Minibinder design against ribosomal protein uS8

The target is uS8 from Actinomycetes, a protein of the small ribosomal subunit. Its sequence is: MTMTDPIADMLTRLRNANSAYHDSVAMPASKIKAHVAEILQQEGYISSYKVEEPVEGEVGKKLTIELKFGPNRERSIAGIKRISKPGLRVYAKSTNLPKVLGGLGVAIISTSSGLLTDKQAAKKGVGGEVLAYVW

The site takes in a target loop running from Pro98 to Gly105, strand residues including Glu74, Lys81, Tyr133 and Trp135, and a helix end around Glu43. All structures and binding effects here are computed, not measured.

The first lead is a 79-residue minibinder: QFLELIDIDYDDPELRAMFYTAAWRKLELLEKRGRISSSERRRLLAKAARLAKEITDDNADEYIELFQRDIERNVHEDQ

Predicted structure:
Amino acid sequence: MTMTDPIADMLTRLRNANSAYHDSVAMPASKIKAHVAEILQQEGYISSYKVEEPVEGEVGKKLTIELKFGPNRERSIAGIKRISKPGLRVYAKSTNLPKVLGGLGVAIISTSSGLLTDKQAAKKGVGGEVLAYVW
Amino acid sequence: QFLELIDIDYDDPELRAMFYTAAWRKLELLEKRGRISSSERRRLLAKAARLAKEITDDNADEYIELFQRDIERNVHEDQ
Repeated sequence: MTMTDPIADMLTRLRNANSAYHDSVAMPASKIKAHVAEILQQEGYISSYKVEEPVEGEVGKKLTIELKFGPNRERSIAGIKRISKPGLRVYAKSTNLPKVLGGLGVAIISTSSGLLTDKQAAKKGVGGEVLAYVW
Repeated sequence: QFLELIDIDYDDPELRAMFYTAAWRKLELLEKRGRISSSERRRLLAKAARLAKEITDDNADEYIELFQRDIERNVHEDQ
């Protein structure tokens, strides 16, 4: 089976592990997935992530994400949704970046300056491809 | 605004949990970054808990915007 949207696959794995209260989730690593994980960590949605060399018999590096839950079992990620897809791209201008939950959540924007949150992109005056909403 | 964003049919308990968790995460992050004090975080989180008790489909967008405005008034931000 050919993977046509690796970001959508990443977000589905995160959503499922989060719903099940798993401590972590692993997936094949890539640069874009590592960049998404960096945003999630910086914004307080996950505890940490790491990219590891493959174990014996495996091909490619592995991305492991440590999920974050509050003291009353609050899920730090309440929800996550893939927006722009390979077959239907979605873009936003710097002057009309999406607000997620009025600003309590984030949008992940792929810009000429790299992956940024909606707030970071607005500060830099850049727009880009809207990859996902997280809240 | 909320319904437009995610196209998910939350019942009222799910809306309450989602709002409170989003507020909790945001306030924890702001405190970690030195943007609000510990006392401000506690006060704003208590307000979020009170608002969450009253949240419904009909008022969710308004309550979220109101709470976000409260956060912005308390956050110290350079130009």

Trial 1 combines p.Asp7Thr and p.Phe19Ala, and computed binding goes down. Binder Phe19, in helix 2, rests against target Leu104, which alanine cannot reach. Position 7, in a loop, gives up a faint contact with target Lys81, and binder Ile6 loses its backbone hydrogen bond to that lysine. The missing ring is a plausible cause, but the replacements are not separated.

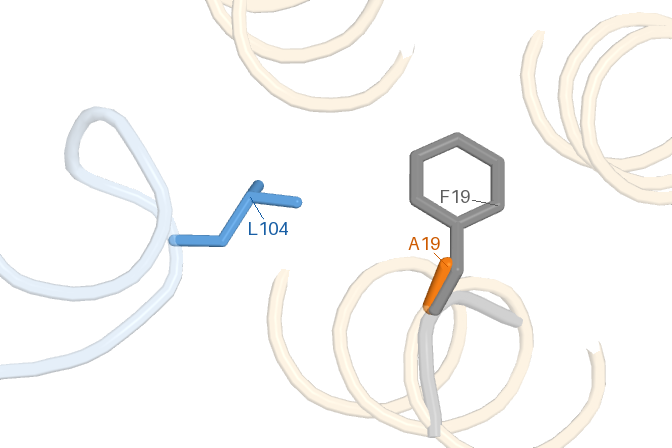
Replacement p.Phe19Ala beside target Leu104, with the old side chain gray, the new one orange and target residues blue. The close-ups each come from a single predicted structure, whose polar contacts are dashed; some don't hold up in repeat predictions, and the text doesn't count them.

In trial 2, p.Leu5Val and p.Asp7Gly leave computed binding about level. Binder Leu5, in helix 1, lies against target Val100 and Tyr133, while the shorter valine keeps only Tyr133. Glycine, like aspartate, just grazes target Lys81. The starting design remains the current lead.

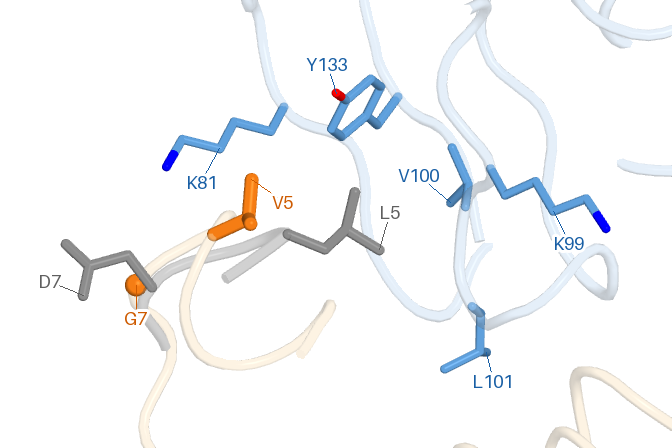
Replacements p.Leu5Val and p.Asp7Gly near target Lys81, Val100 and Tyr133.

Trial 3, p.Leu5Phe, also makes little difference to computed binding. The ring keeps target Tyr133 and trades Val100 for Pro98, suggesting room for nonpolar side chains of several sizes.

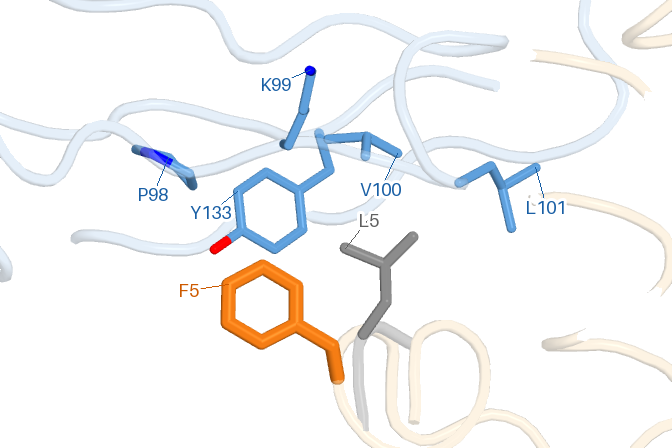
Replacement p.Leu5Phe among target Pro98, Val100 and Tyr133.

With p.Phe67Glu in trial 4, computed binding goes down. Binder Phe67, in helix 4, covers target Leu104, whereas glutamate finds no lasting partner. Binder Lys26 also comes off Leu104. A charged carboxylate is probably a poor substitute for a ring on this hydrophobic surface.

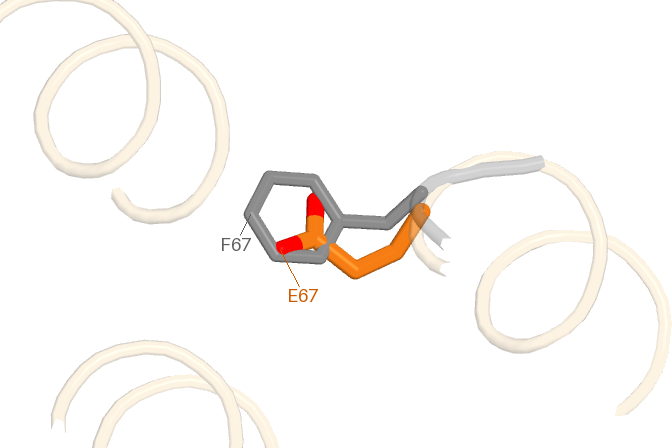
Replacement p.Phe67Glu, with the old binder overlaid on the new pose and no target residue near enough to draw.

Trial 5 tests p.Leu29Tyr, and computed binding holds steady. Both side chains lean from helix 2 onto target Glu43, and the larger one adds no new partner.

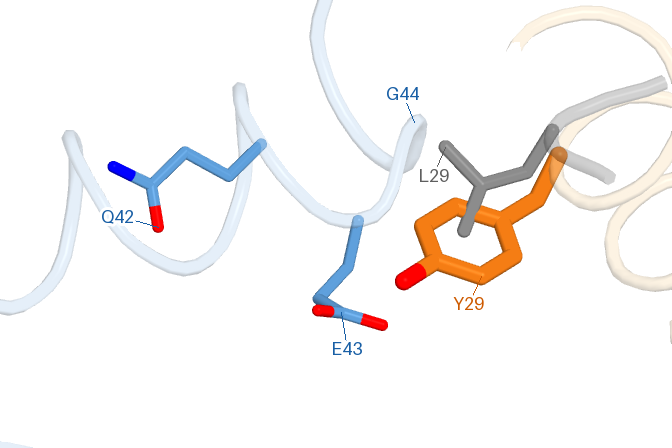
Replacement p.Leu29Tyr beside target Gln42, Glu43 and Gly44.

Computed binding is essentially unchanged by p.Gln1Arg in trial 6. Neither residue at the binder's N-terminus makes a persistent contact with the target.

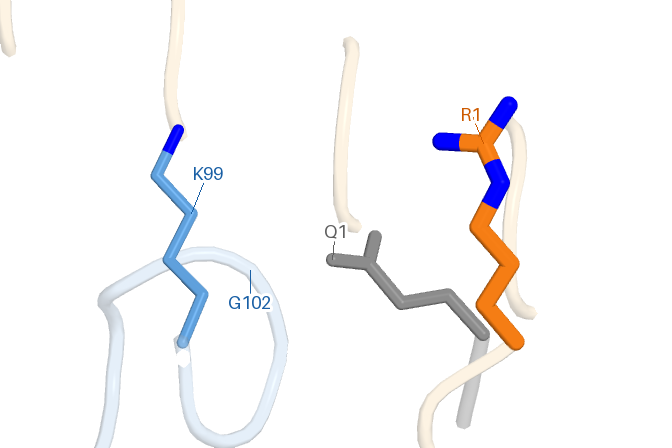
Replacement p.Gln1Arg with target Lys99 and Gly102.

Trial 7 makes p.Ile6Leu, and computed binding goes up. This helix 1 position keeps its backbone hydrogen bond to target Lys81 and its packing against Trp135, and now reaches Leu101 too. Binder Phe2 also gains contact with target Gly102. Leucine branches farther from the backbone than isoleucine, which seems to let it bridge the two hydrophobic target residues. This variant becomes the current lead.

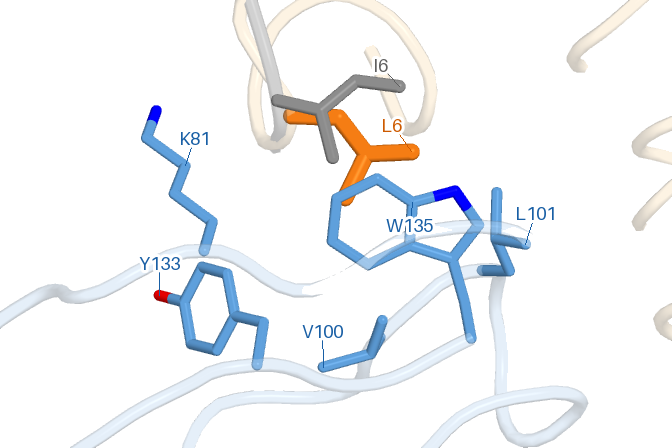
Replacement p.Ile6Leu among target Lys81, Leu101 and Trp135.

In trial 8, p.Ala22Ser leaves computed binding much as it is. Alanine, in helix 2, lightly brushes target Leu101 and Leu104. Serine adds equally faint contacts with Ala78 and Trp135, so a small polar group appears tolerable here.

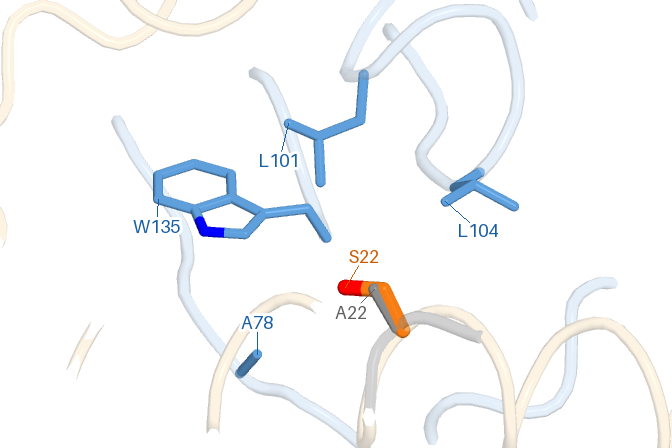
Replacement p.Ala22Ser near target Ala78, Leu101, Leu104 and Trp135.

Trial 9 pairs p.Thr21Asp with p.Arg25Met, both in helix 2, and computed binding stays about the same. Binder Arg25 hydrogen-bonds to target Tyr45 and the backbone of Glu43 and Leu104. Methionine loses these bonds but still lies against Gly44 and Tyr45, and adds Ser76. Asp21 turns threonine's faint contacts into packing on target Glu74 and Arg75, with a hydrogen bond to the Arg75 backbone. Gains and losses may cancel.

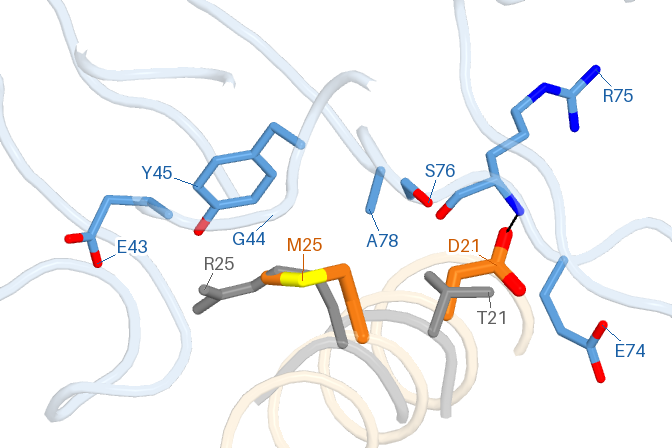
Replacements p.Thr21Asp and p.Arg25Met near target Glu43, Tyr45, Glu74 and Arg75.

For trial 10, the replacements are p.Gln1Pro and p.Trp24Arg, and computed binding goes up. Binder Trp24, in helix 2, lies across target Gly70, Pro71, Glu74 and Ser76. Arginine instead packs against Glu74, forms a salt bridge with it, and hydrogen-bonds to the backbone of Glu74 and Arg75. Binder Arg25 gains a salt bridge to target Glu43, while binder Glu28 loses one to target Lys68. Pro1 has no stable target contact. Arginine looks suited to this polar patch, but neither replacement is tested alone. Both are carried into the current lead.

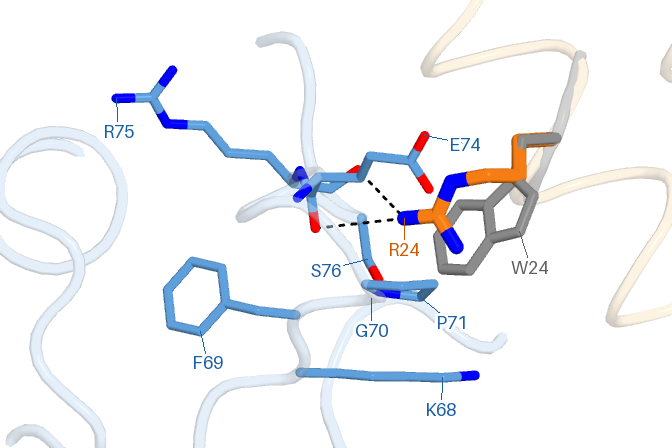
Replacement p.Trp24Arg with target Gly70, Pro71, Glu74, Arg75 and Ser76.

Trial 11 introduces p.Ala23Leu and p.Arg24Lys, and computed binding goes down sharply. Lysine keeps the salt bridge to target Glu74 but loses the packing and backbone hydrogen bonds. Leu23, like alanine, only skims target Leu104. Elsewhere, binder Phe67 leaves target Leu104, binder Thr21 leaves target Ala78, and binder Asp7 loses a salt bridge to target Lys81. The bulkier residue at 23 may disturb the fit, though the pair leaves the cause open.

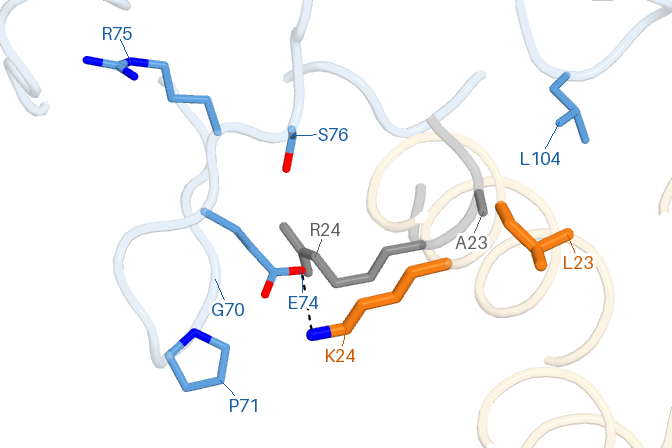
Replacements p.Ala23Leu and p.Arg24Lys near target Glu74, Arg75 and Leu104.

With p.Phe2His and p.Asp78Asn in trial 12, computed binding shows no clear change. Histidine, in helix 1, retains phenylalanine's contact with target Leu101 and swaps packing on Gly102 for a hydrogen bond to its backbone. Binder position 78, in the tail, engages the target in neither form.

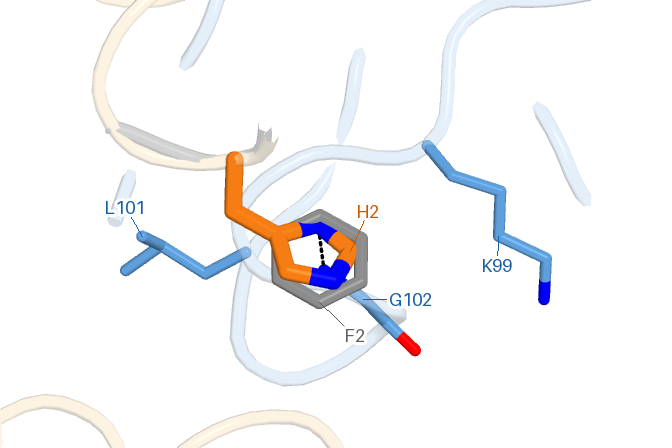
Replacement p.Phe2His beside target Lys99, Leu101 and Gly102.

Trial 13 combines p.Arg24Asn with p.Asp78Asn, and computed binding stays level. Asn24 only grazes target Glu74, Asn78 has no stable contact, and binder Glu28 regains its salt bridge to target Lys68. Arginine's bonds therefore seem dispensable or replaceable, and their loss alone is unlikely to explain trial 11.

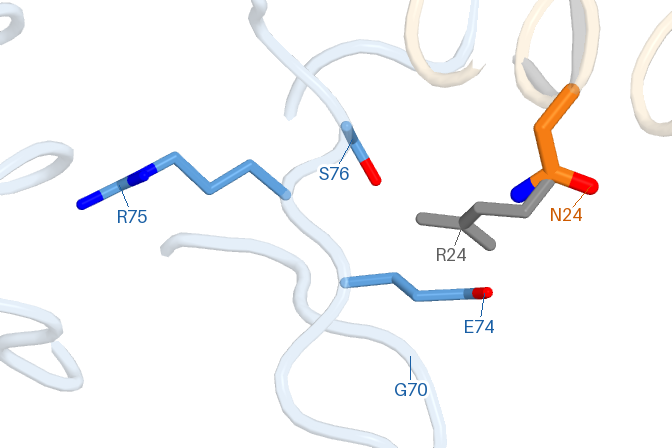
Replacement p.Arg24Asn with target Glu74, Arg75 and Ser76.

In trial 14, p.Leu5Val on its own has no appreciable effect on computed binding. Valine keeps the contact with target Tyr133 and adds a backbone hydrogen bond to target Lys81, while binder Asp7 loses its salt bridge there.

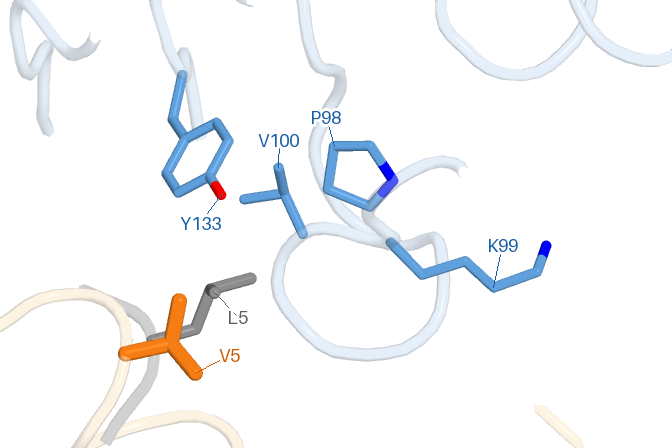
Replacement p.Leu5Val near target Pro98, Val100 and Tyr133.

Trial 15 tries p.Leu5Lys, and computed binding goes down. Lysine makes only glancing contact with target Tyr133 and Lys81, and the binder's Asp7 salt bridge disappears. Valine loses that bridge without penalty, so the likelier problem is a positive charge at a nonpolar spot near target lysines.

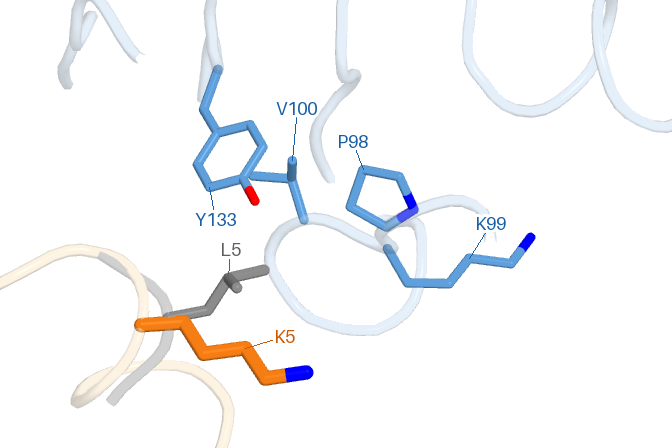
Replacement p.Leu5Lys near target Pro98, Lys99, Val100 and Tyr133.

After p.Phe2Leu and p.Phe67His in trial 16, computed binding goes down steeply. In the current lead, Phe2 covers target Leu101 and Gly102, and Phe67 covers target Leu104. The variant has no reliably modelled placement, so its contacts cannot explain the result. Trial 4 makes position 67 a suspect, but either replacement could contribute.

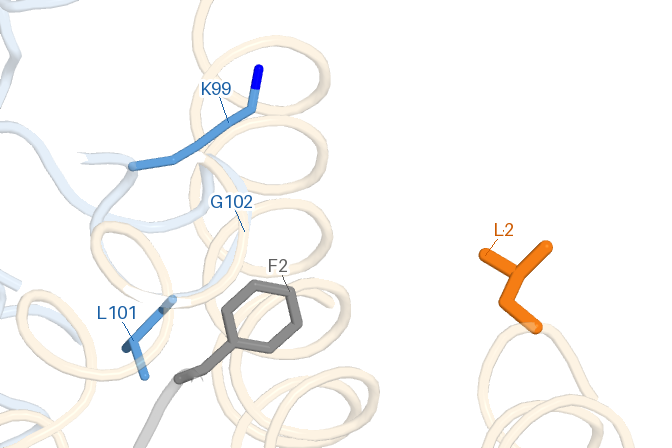
Replacement p.Phe2Leu near target Lys99, Leu101 and Gly102, with the variant overlaid on the earlier design's pose.

Trial 17, p.Arg33Glu, leaves computed binding roughly where it is. Binder Arg33, in helix 2, forms a salt bridge with target Glu43 and a hydrogen bond to the Gln42 backbone, and glutamate keeps neither. Such bonds may be worth little where water can compete for them.

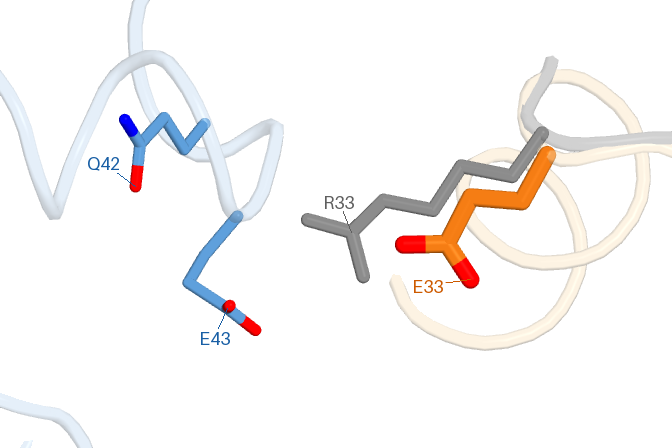
Replacement p.Arg33Glu beside target Gln42 and Glu43.

In trial 18, p.Asp7Leu and p.Glu28Ile make no evident difference to computed binding. Leu7 gives up the salt bridge to target Lys81, and Ile28, in helix 2, loses a faint contact with target Lys68. Binder Leu5 also slips off target Tyr133. These contacts appear to be optional.

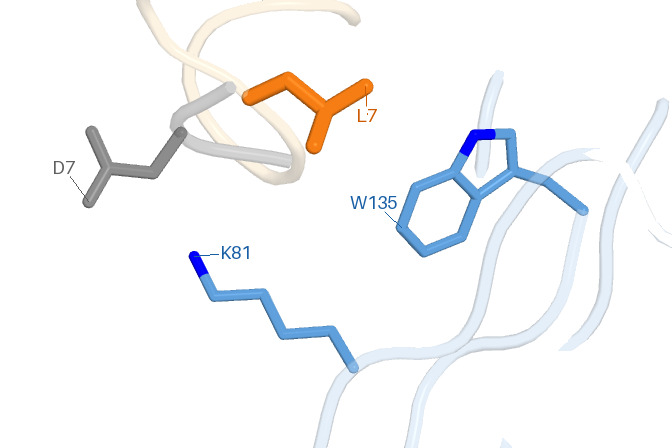
Replacement p.Asp7Leu with target Lys81 and Trp135.

The best design is the lead from trial 10, carrying p.Gln1Pro, p.Ile6Leu and p.Trp24Arg. Its computed binding is far above that of the start, and its interface is modelled with confidence. Its sequence is: PFLELLDIDYDDPELRAMFYTAARRKLELLEKRGRISSSERRRLLAKAARLAKEITDDNADEYIELFQRDIERNVHEDQ

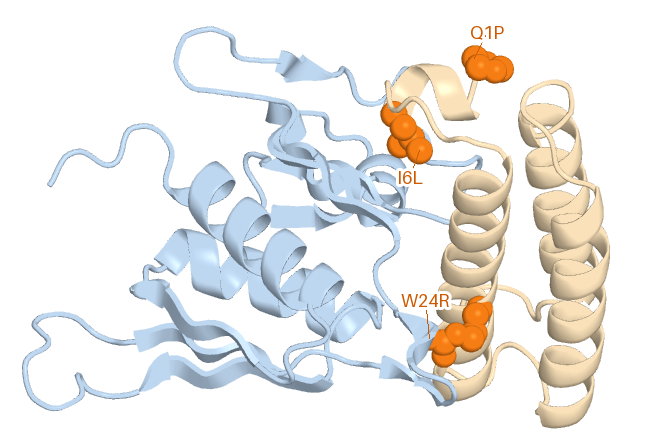
The final complex, with the target pale blue, the binder pale orange and side chains that differ from the start as orange spheres.

The predictions favor hydrophobic cover for target Leu101, Leu104 and Trp135. Leucine at binder position 6 spans Leu101 and Trp135, as does binder Met18, and is the one replacement shown to help on its own. Binder Phe19 and Phe67 cover Leu104, and computed binding falls whenever either is replaced, although only p.Phe67Glu is tested alone. Binder position 2 accepts phenylalanine or histidine against Leu101, and position 5 accepts leucine, valine or phenylalanine by target Tyr133.

The polar contacts look more forgiving. Binder position 24, facing target Glu74, does about as well with asparagine as with arginine, and the salt bridges from binder Asp7 and Arg33 can go at little predicted cost. The predictions argue against lysine at binder position 5 and glutamate at 67. More tentatively, since each comes from a paired trial, they discourage alanine at 19, leucine at 23 with lysine at 24, and leucine at 2 with histidine at 67.